# Substitutions in a nanobody against a Solirubrobacterales methyltransferase domain-containing protein

Our target, a methyltransferase domain-containing protein from Solirubrobacterales, is represented by this sequence: MTESFVTEPGPADLHAWHVLRPLLDWRPYLPFSSGSMRVSGLVHLCNTIVHSEPAEVVECGAGVSTIVLARLLAERGTGRITALEHDARWAEVVGRQIAAESLARVSRVIHAPLDDGWYDDDGVAGLPDAIDLLIVDGPPADSAELALARRPALDRLASRLGPGAVVVLDDIGRAGEQAVLAQWEETTDWSFERMPEEAIAVGRRPR

Our starting binder is this nanobody: EVQLVESGGGVVQPGGSLRLSCVASRISGRIKFMAWYRQTPGNQRDWLATILTGDEILYADSVKGRFTVSRDNAKNTVYLQMNSLRPEDTALYYCRDVEGKYWGQGTLVTVSS

Co-folded model of the target and the binder:
Amino acid sequence: MTESFVTEPGPADLHAWHVLRPLLDWRPYLPFSSGSMRVSGLVHLCNTIVHSEPAEVVECGAGVSTIVLARLLAERGTGRITALEHDARWAEVVGRQIAAESLARVSRVIHAPLDDGWYDDDGVAGLPDAIDLLIVDGPPADSAELALARRPALDRLASRLGPGAVVVLDDIGRAGEQAVLAQWEETTDWSFERMPEEAIAVGRRPR
Amino acid sequence: EVQLVESGGGVVQPGGSLRLSCVASRISGRIKFMAWYRQTPGNQRDWLATILTGDEILYADSVKGRFTVSRDNAKNTVYLQMNSLRPEDTALYYCRDVEGKYWGQGTLVTVSS
């Protein structure tokens, strides 16, 4: 099996744009692109934050999702998001927008260059000691060579992921991410619910 | 850690074929992903192919259609079948457990008339 998910917007994505309006209206422009998380997946993350109120959110890969989630956290007055970003220029762009929107109290971007395909030790050392919600949307895995680039997340961040932590893997319509999920489930006690319309998988461990 | 030994390199004329082998000395449930690379002097290693699961294999565009990867689980061996070889395929070829950090000695392929 290894069929790609449908990449065209579905009814869930159209609905998700409407749901997101409170985090978009009267706010600075966000450059959504084909590389951005599907908006239906982003709505799911927002709902997870509303329902579980994570204290520490970590996102691998900074972008428009980082800013939307920071806007939500700021409105709610609880929680923080820390994003790892390998590209120095993109880290600067996202960081400038965080500052311009006065979101620095609840969000930050760490420039973490890749070392052997994963975020370097200095970048990872900057993460919170305990992660309540981990969003794996980086490093880039959008080519055949990089297809397994997100695989290290559970191993490399294991010491920061307690029993109640939630892990979300983006882009599960790709063969690489499907293989990564299979390995994680085979070699760890994580169990993932696949959400193909949202193109994400949501993982938890038994309590 | 898995230790991997590459073999099967040699000298071949342009247009010829070679079959490389990669034998794993220790296979555990953590060894799911094997990859082939090659390196020419003065350059970084180039990725060639990755085995994801079962029979799904990803190839670099530069070798797609000419190189084929296969696996024999009974022998803990991965193969790289190289056809229609060109002088620019001359390199030291490595296999690697994607999770591993170490490179073996590699096996040399020379394509020359």

The site spans helical target residues, including L148, R151, A175, A179, Q183 and E186, and a loop carrying A144 and E145. Numbering is sequential along each chain, with no antibody scheme. Every structure and outcome here is a computed prediction, and none comes from an experiment.

The binder sets F33 against L148, R151, A179 and Q183, with L52 and T53 also reaching A179. Its W47 and L58 rest on the target loop, V98 meets L148, and K32 and E99 form salt bridges with E186 and R151, respectively.

## F33L and E56F

We begin with F33L in CDR1 and E56F in CDR2, and predicted affinity decreases sharply. The F33 ring lies against four target residues, whereas E56 only grazes the target's A175. Leucine may be too small to replace that ring, but the variant cannot be placed reliably, so we have no new contacts to inspect. We keep the starting design.

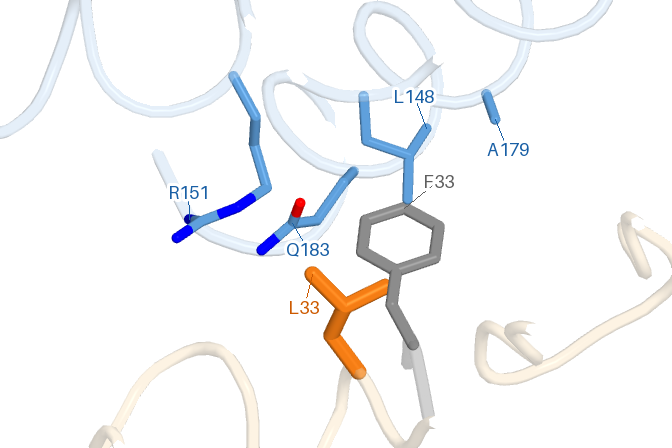
F33L is shown with target residues L148, R151, A179 and Q183, with the old side chain gray, the new one orange and the target blue. Here and below, any dashes link polar atoms that lie close in one sampled model; only those that persist from model to model count as bonds in the text.

## F33T and E99Q

Pairing F33T with E99Q in CDR3 ranks far worse than the start. Threonine offers little of phenylalanine's nonpolar surface, and glutamine removes the charge that pairs with the target's R151. With no trustworthy model of the complex, we cannot separate those effects.

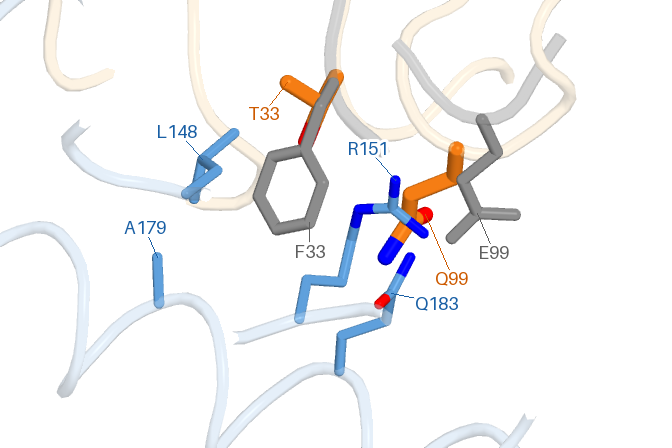
F33T and E99Q are overlaid on the earlier pose beside target residues L148, R151, A179 and Q183.

## K32D and L58F

K32D in CDR1 with L58F in CDR2 is predicted to weaken binding greatly. Aspartate would put a negative charge where lysine pairs with the target's E186, and phenylalanine might crowd the target's A144. Both explanations are inferences, since the variant's placement is uncertain.

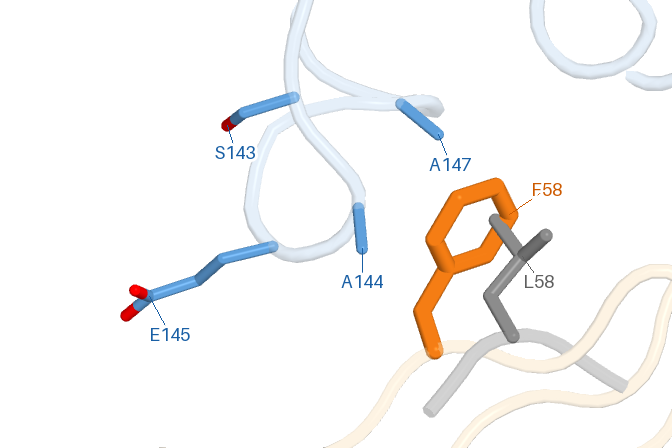
L58F appears beside target residues S143, A144, E145 and A147.

## G29E and L52N

The design with G29E in CDR1 and L52N in CDR2 underperforms badly in silico, and no dependable pose emerges. L52 normally covers the target's L148, A175 and A179, a nonpolar patch that probably suits asparagine poorly. G29E could also bring an acid near the target's E186.

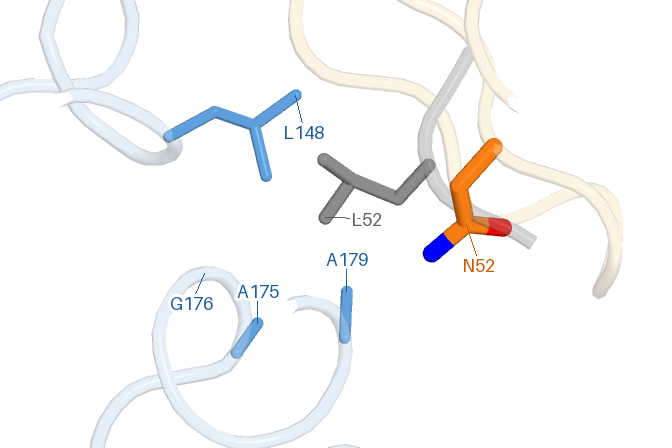
L52N is superimposed on the earlier pose with target residues L148, A175, G176 and A179.

## G29L and E99R

With G29L and E99R, predicted affinity decreases steeply. Arginine would face the target's R151, turning attraction into repulsion, while replacing a glycine that only brushes the target may strain CDR1. The predicted complex is too uncertain to confirm either idea.

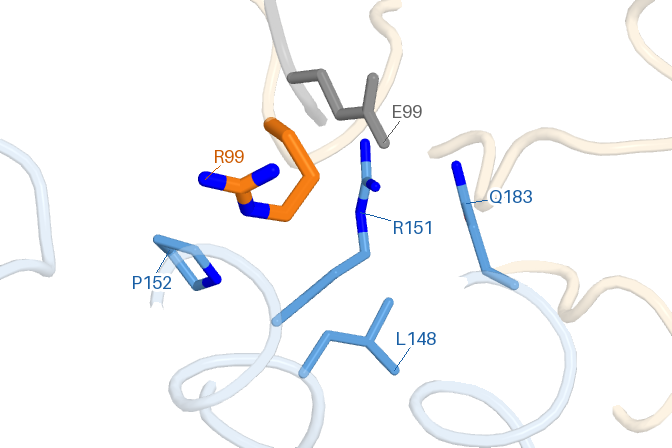
E99R is shown near target residues L148, R151, P152 and Q183.

## F33Y and L52N

Combining F33Y with L52N is predicted to diminish binding severely. Both original side chains touch the target's L148 and A179, and both replacements add polar groups that may be costly to bury there. We get no reliable pose, and the start remains the best design so far.

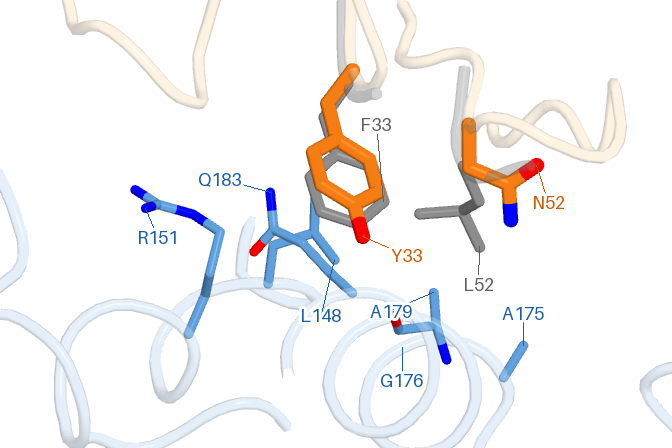
F33Y and L52N are laid onto the earlier pose among target residues L148, R151, A175, G176, A179 and Q183.

## G54K and E99V

G54K in CDR2 with E99V ranks better than the start, so we carry both forward. V99 still leans on the target's R151, but gives up the salt bridge and a hydrogen bond to Q183. Position 54 has no steady target contact before or after.

Elsewhere, the binder's V98 loses its packing against L148, and its K101 approaches the like-charged target residue R156. These contacts do not explain the gain, although they show that this design can do without the E99 salt bridge.

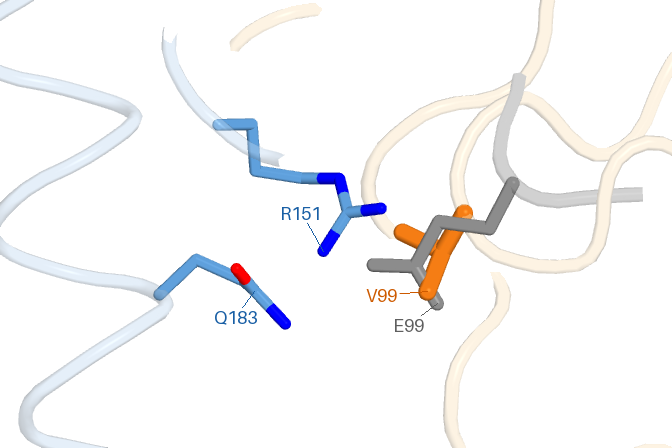
E99V appears with target residues R151 and Q183.

## F33I and L58F

Adding F33I and L58F gives a design that ranks far worse than the best design so far, and it has no credible pose. Isoleucine is hydrophobic, but its branched shape may not reproduce the flat ring's fit against the target's L148 and R151. The extra bulk at binder position 58 could contribute too.

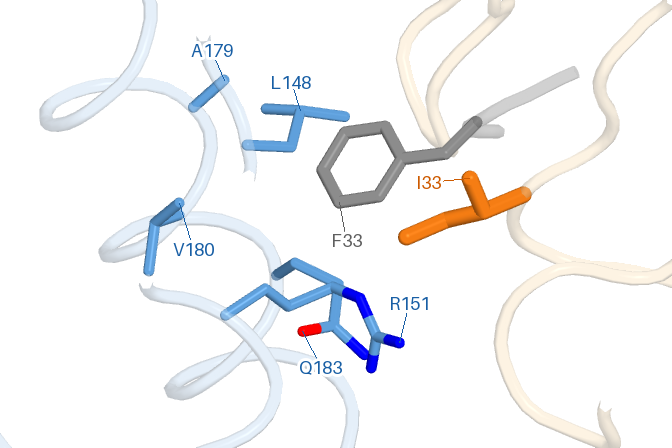
F33I is shown among target residues L148, R151, A179, V180 and Q183.

## T50N and E56D

Two CDR2 substitutions, T50N and E56D, are predicted to weaken binding substantially. In the best design so far, T50 skims the target's L148 and E56 rests against A175. Aspartate may be too short to keep that contact, and asparagine may sit poorly beside leucine. Without a reliable new pose, the size of the loss remains unexplained.

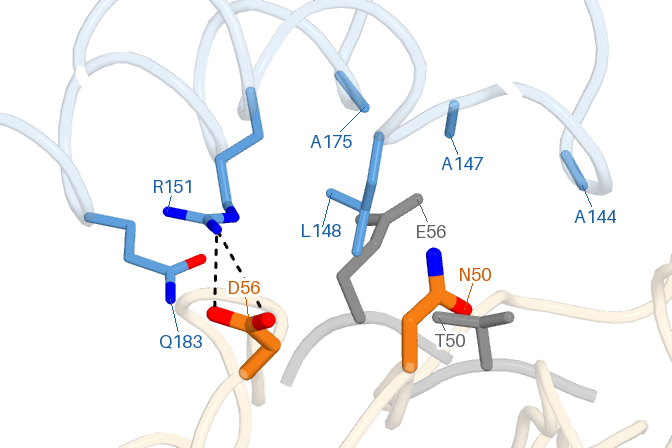
T50N and E56D appear with target residues A144, A147, L148, R151, A175 and Q183.

## K32Y and E56Q

With K32Y and E56Q, predicted affinity increases, and we keep both. Where K32 offers a salt bridge to E186, Y32 lies across the target's Q183, E186 and T187. The binder's R30 now takes over the pairing with E186, while Q56 only grazes A175.

Gaining an aromatic contact along the helix while retaining a charge pair plausibly accounts for the improvement, though neither substitution is tested alone.

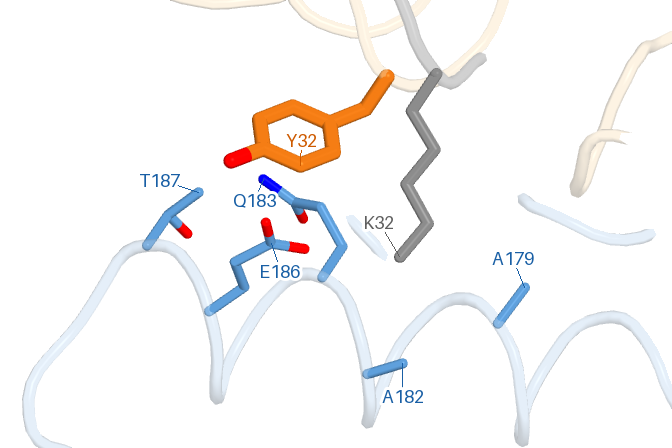
K32Y is shown beside target residues A179, A182, Q183, E186 and T187.

## I57V and G100R

I57V in CDR2 with G100R in CDR3 outperforms the best design so far in silico, and both are carried forward. Neither position holds a steady target contact before or after, so direct contacts offer no explanation. An effect on loop shape or overall charge is possible.

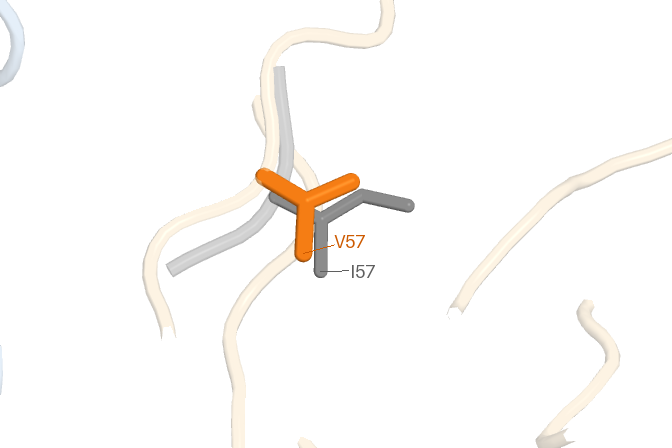
I57V is shown with no target residue close enough to draw.

## R30H and V98L

R30H in CDR1 and V98L in CDR3 are predicted to diminish binding, so we keep neither. H30 only brushes the target's E186, where arginine makes a salt bridge, and L98 makes just glancing contact with L148 and R151. The binder's Y32 gains a hydrogen bond to E186, but that may not compensate for trading arginine for a shorter, mostly neutral histidine.

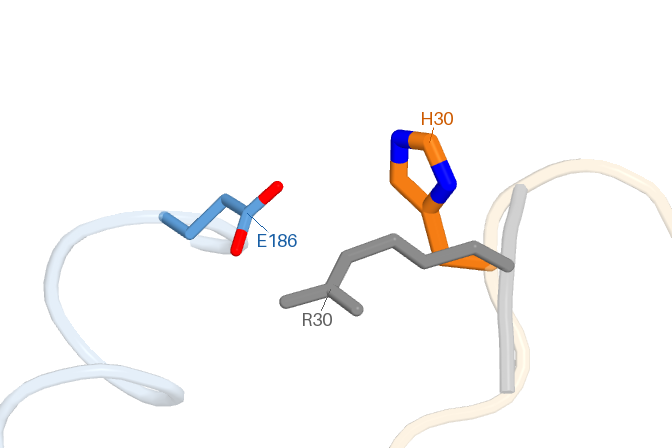
R30H appears next to target residue E186.

## F33A and L52Y

Predicted affinity decreases drastically with F33A and L52Y. Alanine removes the ring that spans the target's L148, R151, A179 and Q183, and tyrosine may be too large for leucine's place beside A175. A ring at binder position 52 apparently cannot stand in for one at 33, although the new arrangement is too uncertain to interpret.

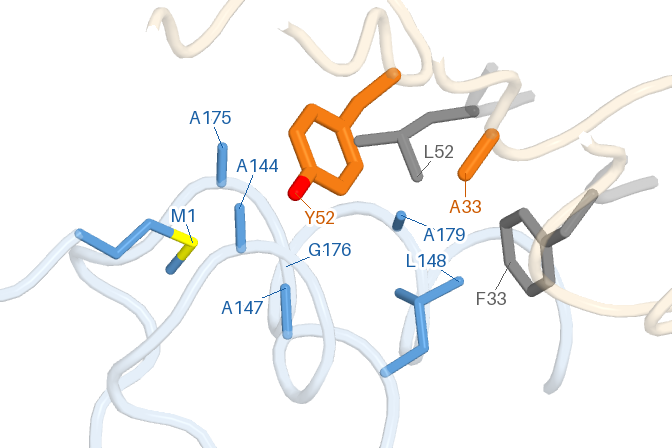
L52Y and F33A are shown with target residues including L148, A175, G176 and A179.

## Y32A and V99E

Y32A together with the reversion V99E ranks far worse. A32 keeps none of tyrosine's steady contacts. E99 recovers its salt bridge to the target's R151 and its hydrogen bond to Q183, but a salt bridge between the binder's K101 and the target's D116 disappears. Lost aromatic packing is a likely cause, though the reversion may share the blame.

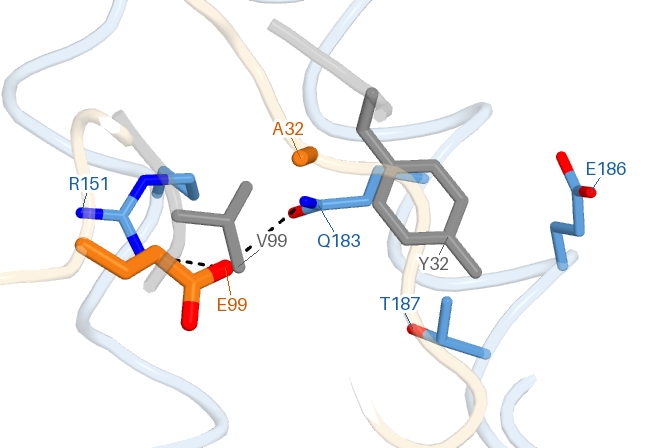
V99E and Y32A appear with target residues R151, Q183, E186 and T187.

## R30D and L58A

The design with R30D and L58A underperforms by a wide margin in silico. D30 puts a negative charge near the target's E186, and the binder's Y32 loses its packing on Q183, E186 and T187. A58 still rests on the target's A144. This suggests that repulsion dislodges CDR1, although the smaller side chain at 58 may matter too.

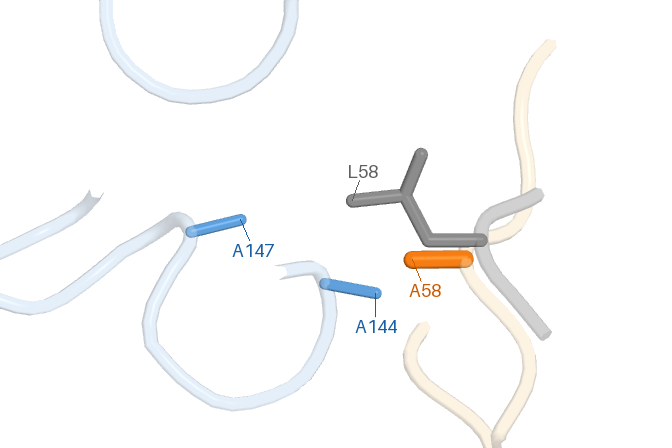
L58A is shown beside target residues A144 and A147.

## G54K, E99V, K32Y, E56Q, I57V and G100R together

The best design overall carries these six substitutions and ranks far better than the start, with a confidently predicted interface.

Here is its sequence: EVQLVESGGGVVQPGGSLRLSCVASRISGRIYFMAWYRQTPGNQRDWLATILTKDQVLYADSVKGRFTVSRDNAKNTVYLQMNSLRPEDTALYYCRDVVRKYWGQGTLVTVSS

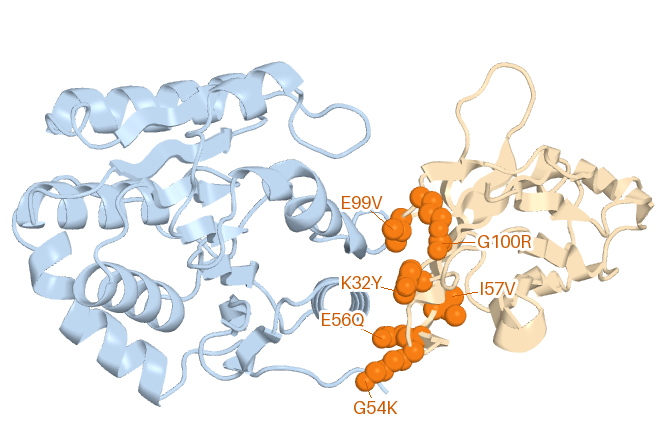
The whole final complex shows the target in pale blue and the binder in pale orange, with side chains that differ from the start as orange spheres.

So what does this target want? The predictions favor a nonpolar center, with the binder's F33 and L52 covering the target's L148 and A179. Every design that alters either ranks far worse, though always with a second substitution present. Beside them, the predictions favor an aromatic Y32 along the target helix and a long, positive R30 facing E186.

The binder's W47, never varied, and L58 cover the target loop at A144, while a small nonpolar V99 suffices against R151. At the edges, the binder's R96 and K101 pair with the target's D116, and Q56 hydrogen-bonds to T2. Its K54, V57 and R100 come along without a clear contact role.

The predictions argue against shrinking the side chains at binder positions 32 and 33, or making 33 and 52 polar. More tentatively, they disfavor phenylalanine at 58, acids facing the target's E186, and arginine facing its R151.